# Minibinder design review: a CpXC domain-containing protein

The target is a CpXC domain-containing protein from Euryarchaeota.

Target sequence: MKIKKSIDELKKIKFNVKCPNCGQKIKFKEEIDLEAAFDVPNSVLEKFDSTLFQCECGNEFFGAETEESELIDDLIEVFNELKEEGRVSYENRIFSLDIGVFDGLKYLKRLKDIGDKYDRGDIFE

Starting binder: NLSEEEVEEQVEEYKKQYSEEQMEQIKEQLKDIFPELFEEVGDISFEATLYMLVYLQAAINTGSPNAKKAQEKALKAVKKVVKGGQ

Backbone model:
């Protein structure tokens, strides 16, 4: 698969975080500069980890205390490998993806296994 | 996120690049990774398999090919191909 797209807007990151006390879903929303996040993906994790969540049940917890912190870290590892292999790039507001079918299947399996490990079929929904 | 036109272009490109034997390998690997999708759609054509593959591969950008939205798009595309020509 070979894709080139012009992407020139700030990206909102949205996903659900489960309260460790009651399991209620709390939305994490953050606006990021795509260029900055692409260059330093761990900055997204650091921001999540330092966020104090307040649940309706009365519990308060940092993102660093959650399973979602570990899930995000695992996803960043996959992204960093894709970036190091030249499979993804973001330069001058142009996003590029260049991955063959069989390498794509390998990464699909890794991402599926990460989702299954945390019992999170869809963190972004 | 790919448009329907971008998906069709990728499907046509894959049809030109891969033999029937390679396409059987792709189908078997997809069944191994996503058995739940194949339980829903059953045994599908080579073309329908390519649509499923392209939608799932596009989800690599989101970091979650398990994303409910990505799987729903893949299933919708497969069902359209099955209805439209088999």
């Amino acid at each position: 698969m070979k894709i080139k797209k012009s992407i020139d807007e700030l990206k909102k990151i949205k996903f659900n975080v489960k309260c460790p006390n009651c399991g209620q879903k709390i939305k994490f929303k953050e606006e990021i500069d795509l260029e900055a996040a692409f260059d330093v993906p761990n900055s997204v994790l650091e921001k999540f980890d330092s966020t104090l969540f307040q649940c309706e049940c009365g519990n308060e917890f940092f993102g660093a205390e959650t399973e979602e912190s570990e899930l995000i870290d695992d996803l960043i590892e996959v992204f960093n490998e894709l970036k190091e292999e030249g499979r993804v790039s973001y330069e001058n507001r142009i996003f590029s993806l260049d991955i063959g079918v069989f390498d794509g299947l390998k990464y699909l399996k890794r991402l599926k296994d990460i989702g299954d490990k945390y019992d999170r079929g869809d963190i972004f929904e | 996120n790919l448009s329907e036109e971008e998906v069709e272009e990728q499907v046509e490109e894959y049809k030109k690049q891969y033999s029937e034997e390679q396409m059987e390998q792709i189908k078997e690997q997809l069944k191994d990774i996503f058995p739940e999708l194949f339980e829903e759609v059953g045994d599908i054509s080579f073309e329908a398999t390519l649509y499923m593959l392209v939608y799932l591969q596009a989800a690599i950008n989101t970091g979650s090919p398990n994303a409910k939205k990505a799987q729903e798009k893949a299933l919708k595309a497969v069902k359209k191909v099955v209805k439209g020509g088999q």

All structures and changes in binding described here are computed predictions, not measurements.

## Helix faces and the loop after helix 4

The first variant gives the binder methionine in place of Tyr18, tyrosine in place of Leu30, threonine in place of Gln57 and histidine in place of Ser64. The originals touch the target's Val101, Leu105, Met1 and Phe124, respectively. The variant is expected to bind far less well than the starting design, which remains the incumbent. No reliable pose emerges to explain why.

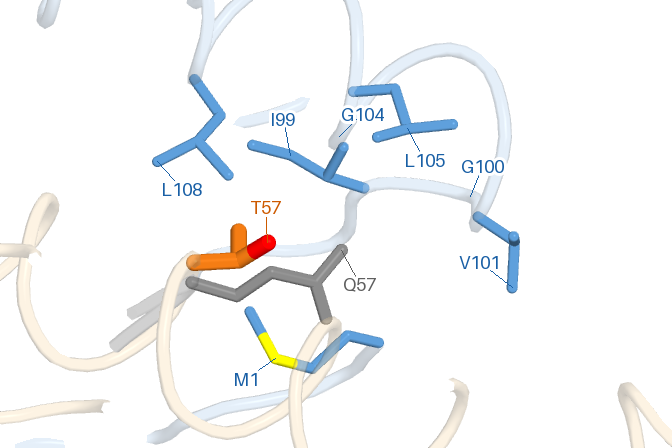
Threonine in place of Gln57 near target Met1, Val101 and Leu108, with the old side chain gray, the new one orange and target residues blue. Only one of the repeated predictions is pictured each time, with dashes for its possible hydrogen bonds; the text goes by what most predictions agree on, which may be fewer bonds.

Next come glutamate in place of Asp32, serine in place of Thr62 and leucine in place of Pro65. Only the loop proline has a steady partner, target Leu111. In silico, this looks like a downgrade. Leu65 adds target Leu75 and the other two remain uninvolved, so the contacts leave the loss unexplained.

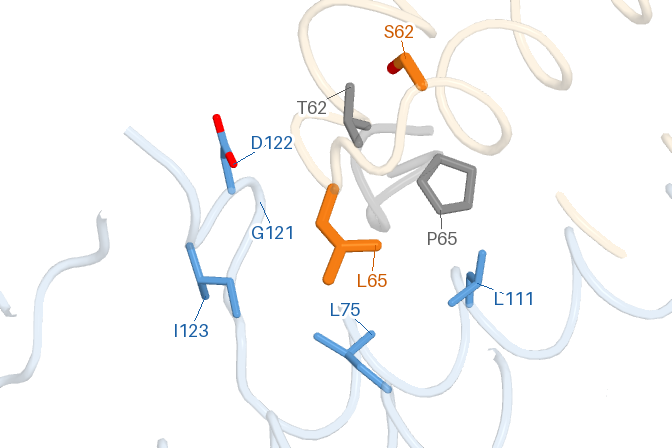
Leucine in place of Pro65 and serine in place of Thr62 near target Leu75 and Leu111, with the old binder overlaid on the new pose.

Leucine in place of Pro65 is now paired with leucine in place of Ala67, a helix 5 residue that grazes target Gly121. The predicted interaction strengthens, and this becomes the incumbent. Leu65 meets target Leu75, Leu111 and Phe124, while Leu67 lies against Leu111 and Lys112. Together they probably cover more of this hydrophobic patch.

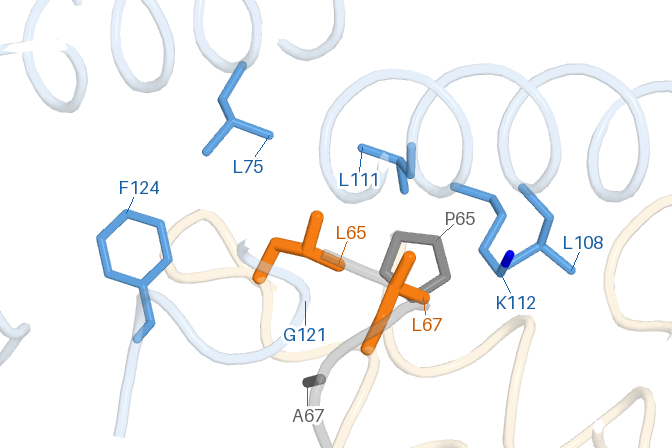
Leucines in place of Pro65 and Ala67 near target Leu75, Leu111, Lys112 and Phe124, with the old binder overlaid on the new pose.

Glutamate in place of Asp32 and serine in place of Thr62 return, with glutamate in place of Lys73. None of the originals holds a steady contact. For predicted binding, the set is detrimental. Ser62 only brushes target Leu10, and binder Gln10 and Tyr14 lose hydrogen bonds to the target's N-terminal backbone, suggesting an indirect cost.

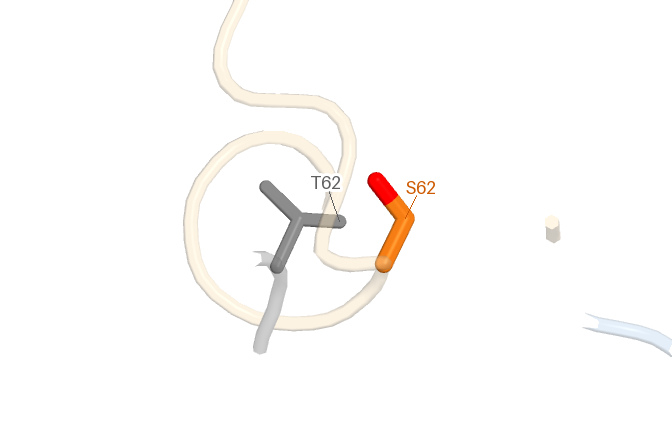
Serine in place of Thr62, with no target residue close enough to draw.

Another variant carries methionine in place of Phe34, isoleucine in place of Leu56, serine in place of Ala58 and serine in place of Asn66. The first three originals touch target Lys112, Leu108 and, faintly, Met1; Asn66 hydrogen-bonds to the backbone of target Phe124. It should bind much less tightly than the incumbent. Without a dependable pose, the cause stays open.

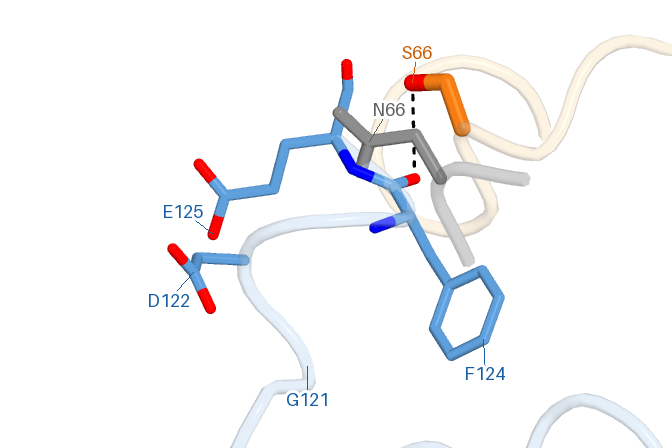
Serine in place of Asn66 near target Asp122 and Phe124.

## Helix 2 and the target's N-terminus

Here the binder takes tyrosine in place of Gln22, methionine in place of Gln29, alanine in place of Glu36 and tryptophan in place of Leu67. On the target, Gln22 skims Phe102, Gln29 touches Leu105, Glu36 forms a salt bridge with Lys112, and Leu67 meets Leu111 and Lys112. Predicted affinity comes out far behind. Tyr22, Met29 and Trp67 all extend their contacts, but the pose shifts and salt bridges to target Lys112 and Lys5 disappear, although one forms with Lys109. The added bulk may unseat the binder.

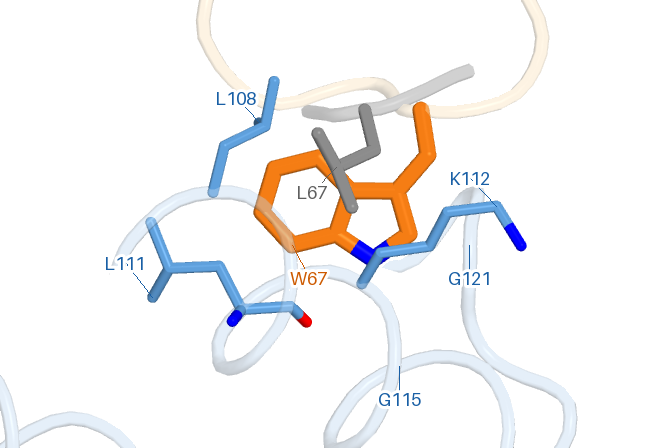
Tryptophan in place of Leu67 near target Leu111, Lys112 and Gly121.

The next replacements are methionine in place of Leu2, tyrosine in place of Glu6, phenylalanine in place of Tyr14 and glutamate in place of Lys68. Leu2 touches target Ile3, Glu6 pairs with Lys5, Tyr14 meets Met1 and Val101, and Lys68 meets Gly121 and Asp122. The variant is expected to fall short of the incumbent. The Lys5 salt bridge and the hydrogen bond to Met1's backbone vanish, and Glu68 brings negative charge beside target Asp122. Each could contribute.

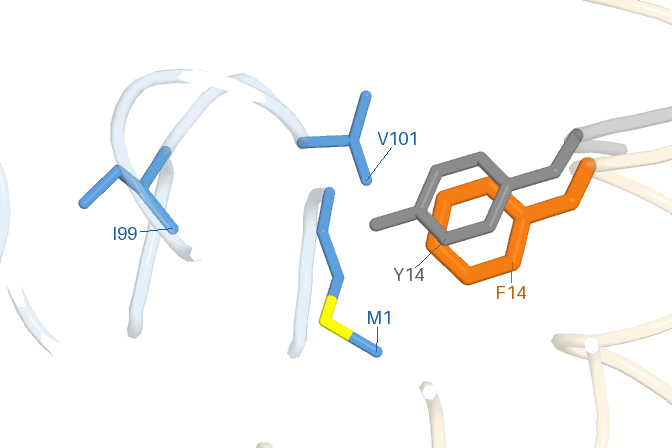
Phenylalanine in place of Tyr14 near target Met1 and Val101.

Leucine in place of Tyr14 comes with glutamate in place of Gln29, isoleucine in place of Gln57 and alanine in place of Asn61. Tyr14 and Gln57 hydrogen-bond to the backbones of target Met1 and Val101, respectively; Gln29 touches Leu105, and Asn61 touches Phe95 and Leu97. Computationally this looks like a wash, and the incumbent stays. Both hydrogen bonds go, but Ile57 reaches target Gly104 and Leu108, Ala61 reaches Ile3, and Glu29 adds Phe102. New packing plausibly offsets the loss.

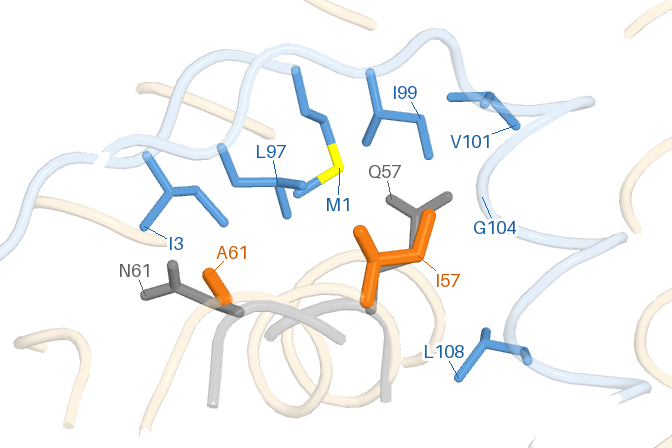
Isoleucine in place of Gln57 and alanine in place of Asn61 near target Met1, Ile3, Leu97 and Leu108.

Phenylalanine in place of Tyr14 and methionine in place of Phe34 now join glutamine in place of Ile26 and proline in place of Lys68. Tyr14 meets target Met1 and Val101, Phe34 meets Lys112, Ile26 nestles among Val101, Phe102 and Leu105, and Lys68 makes a backbone hydrogen bond with Gly121. The predicted interaction weakens sharply, with no trustworthy pose. A polar group in that oily cluster is one suspect; proline, which lacks a backbone NH, is another.

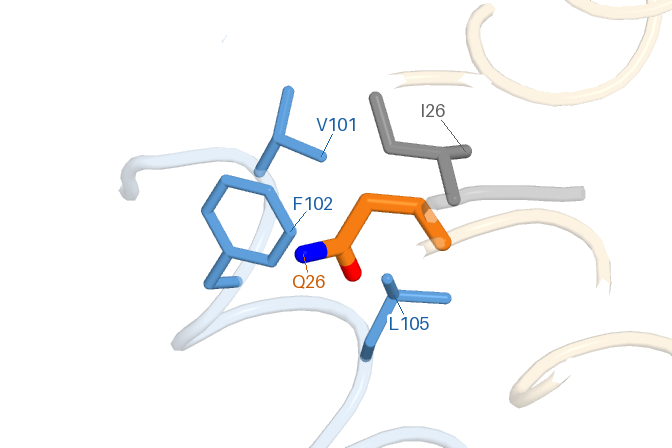
Glutamine in place of Ile26 near target Val101, Phe102 and Leu105, with the variant overlaid on the earlier pose.

A further variant has leucine in place of Asn1, phenylalanine in place of Leu2, alanine in place of Glu6 and leucine in place of Val54. Asn1 and Glu6 engage target Lys5, Leu2 touches Ile3, and Val54 grazes Met1. For modelled binding, this is strongly detrimental. Leu1 makes a backbone hydrogen bond with target Lys4 and Leu54 settles against Met1, but Phe2 makes only glancing contact. Losing the Lys5 salt bridge and binder Gln10's contacts may outweigh the gains.

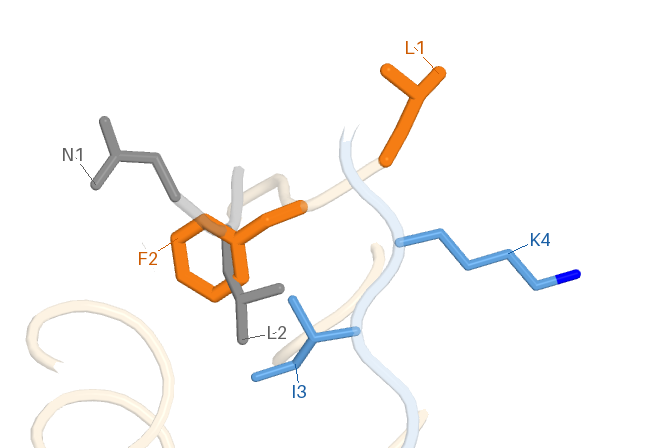
Phenylalanine in place of Leu2 and leucine in place of Asn1 near target Ile3 and Lys4, with the old binder overlaid on the new pose.

## Around target Leu108 and Lys109

The binder next takes arginine in place of Leu56, phenylalanine in place of Leu65 and threonine in place of Leu67. These leucines cover target Leu108, the Leu75–Leu111–Phe124 patch, and Leu111 with Lys112, respectively. The variant should bind far less tightly. Phe65 keeps the same partners, but Thr67 merely skims target Gly121 and Arg56 sets a charge against Leu108. Poorer hydrophobic coverage is a likely cause.

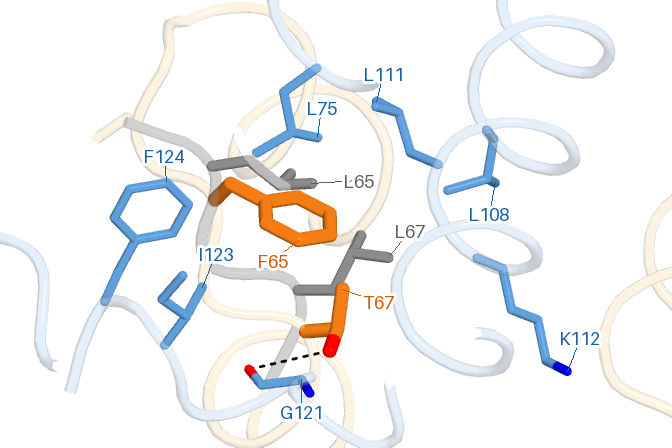
Phenylalanine in place of Leu65 and threonine in place of Leu67 near target Leu75, Leu111, Lys112 and Phe124.

Tyrosine in place of Leu56 accompanies glutamine in place of Ala58 and arginine in place of Lys68. The originals touch target Leu108, Met1 (lightly), and Gly121 with Asp122. Computed affinity trails the incumbent's by a wide margin. Tyr56 still meets Leu108, but Gln58 finds no partner, Arg68 loses the backbone hydrogen bond, and the binder's N-terminus releases target Ile3 and Lys5. The larger side chains may fit poorly.

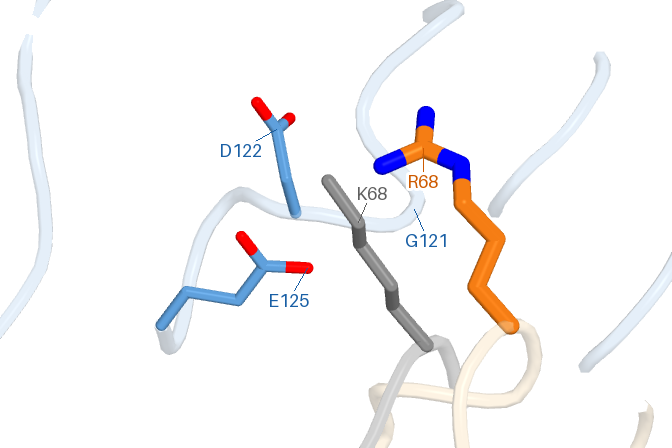
Arginine in place of Lys68 near target Gly121, Asp122 and Glu125.

Glutamate in place of Asp32 and serine in place of Thr62 appear again, with leucine in place of Phe46 and leucine in place of Ala70. No original has a steady target partner. The variant is expected to surpass the incumbent, and takes over. The pose shifts: Glu32 reaches target Lys109, Leu70 grazes Leu108, Ser62 grazes Lys5, and Leu46 stays clear. Binder Gln22 and Gln29 engage target Phe102 and Ile33 gains Leu108, while N-terminal contacts with Ile3 and Lys5 lapse. Glu32 and Ser62 featured in earlier losses, so the benefit probably depends on the combination reseating helix 2.

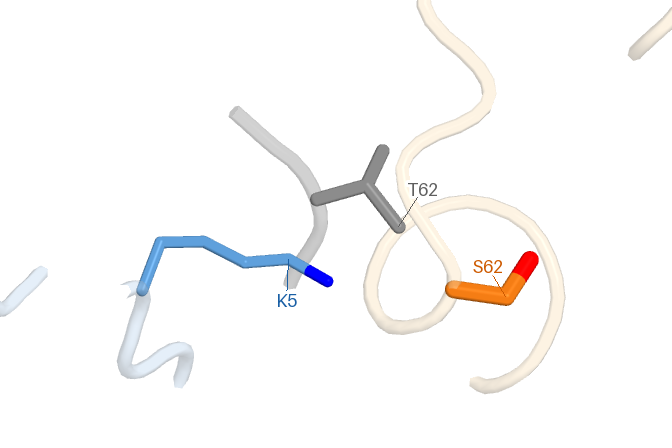
Serine in place of Thr62 near target Lys5, with the old binder overlaid on the new pose.

Glutamine in place of Glu32 and tyrosine in place of Leu70 alter the residues beside target Lys109 and Leu108. In silico, this looks like a major downgrade. Neither newcomer holds a contact, the pose moves, and helix 2 loses its recent gains at target Phe102 and Leu108. The previous pair may have stabilized that seating.

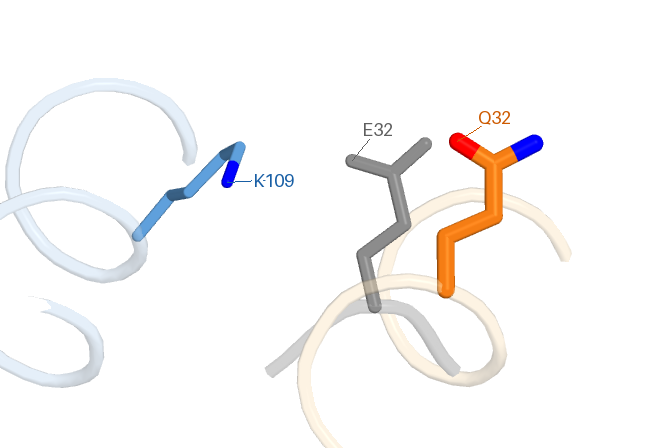
Glutamine in place of Glu32 near target Lys109.

Arginine in place of Glu32 comes with lysine in place of Leu56 and phenylalanine in place of Leu67. The originals meet target Lys109, Leu108, and Lys112 with Gly121. The modelled interaction weakens greatly. Arg32 faces a like charge, Lys56 abuts hydrophobic Leu108, and Phe67 loses the backbone hydrogen bond with Gly121. All three are plausible penalties.

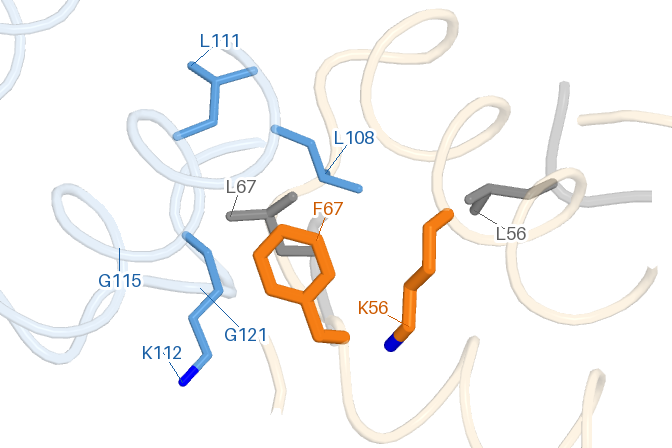
Phenylalanine in place of Leu67 and lysine in place of Leu56 near target Leu108, Lys112 and Gly121.

Glutamate in place of Gln29 is combined with alanine in place of Leu70. Gln29 touches target Leu105 and hydrogen-bonds to Phe102's backbone, while Leu70 skims Leu108. The pair is predicted to be highly detrimental. Glu29 still packs but loses the hydrogen bond, Ala70 has no partner, and binder Glu32 releases target Lys109. Glu29 was tolerated in an earlier combination, so either the shifted pose needs the amide or trimming Leu70 is costly.

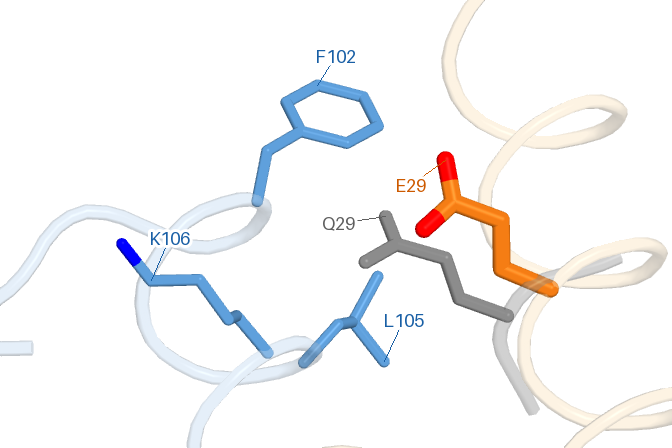
Glutamate in place of Gln29 near target Phe102, Leu105 and Lys106.

## The margins of helix 5

This variant has asparagine in place of Ser64, glutamate in place of Lys73 and lysine in place of Gly84, all positions without steady target contact in the incumbent. It should bind more tightly, and becomes the incumbent. The new residues also lack steady partners, so contacts do not explain the gain. Lysine favors a helix more than glycine does, which might steady helix 5.

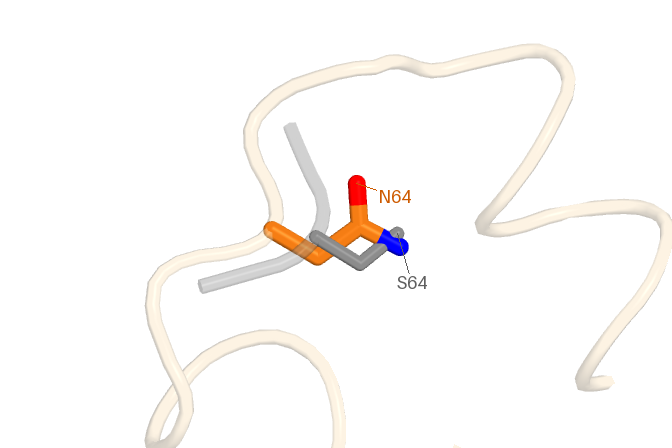
Asparagine in place of Ser64, with no target residue close enough to draw.

## What the predictions favor

That variant is the best overall, with a confidently modelled interface and predicted binding far better than the starting design's.

Final binder: NLSEEEVEEQVEEYKKQYSEEQMEQIKEQLKEIFPELFEEVGDISLEATLYMLVYLQAAINSGNLNLKKLQEEALKAVKKVVKKGQ

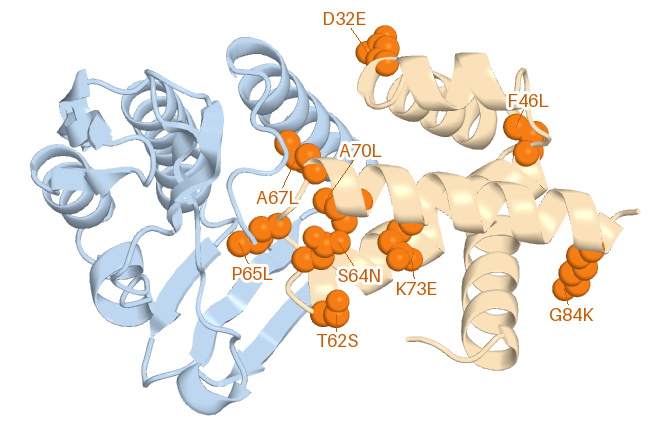
The final complex, with the target pale blue, the binder pale orange and side chains that differ from the start as orange spheres.

The predictions favor hydrophobic coverage of the target helix from Val101 to Lys112. Binder Tyr14, Tyr18, Ile26, Leu30, Ile33 and Leu53 supply it. Polar residues suit the rim: the Gln29 amide at target Phe102's backbone, and acidic Glu32 beside target Lys109.

The other anchor is the loop into helix 5. Binder Leu65 covers target Ile13 and Phe124, Asn66 hydrogen-bonds to Phe124's backbone, and Leu67 meets Lys112 and Gly121. The binder's N-terminal contacts with target Ile3 and Lys5 appear dispensable in this pose.

Leucine is favored at binder positions 56, 67 and 70, where every variant replacing it is predicted to bind far worse. The predictions also argue against a polar residue at binder position 26, positive charge beside target Lys109 and negative charge beside target Asp122. Every replacement was made alongside others, so these preferences remain inferences.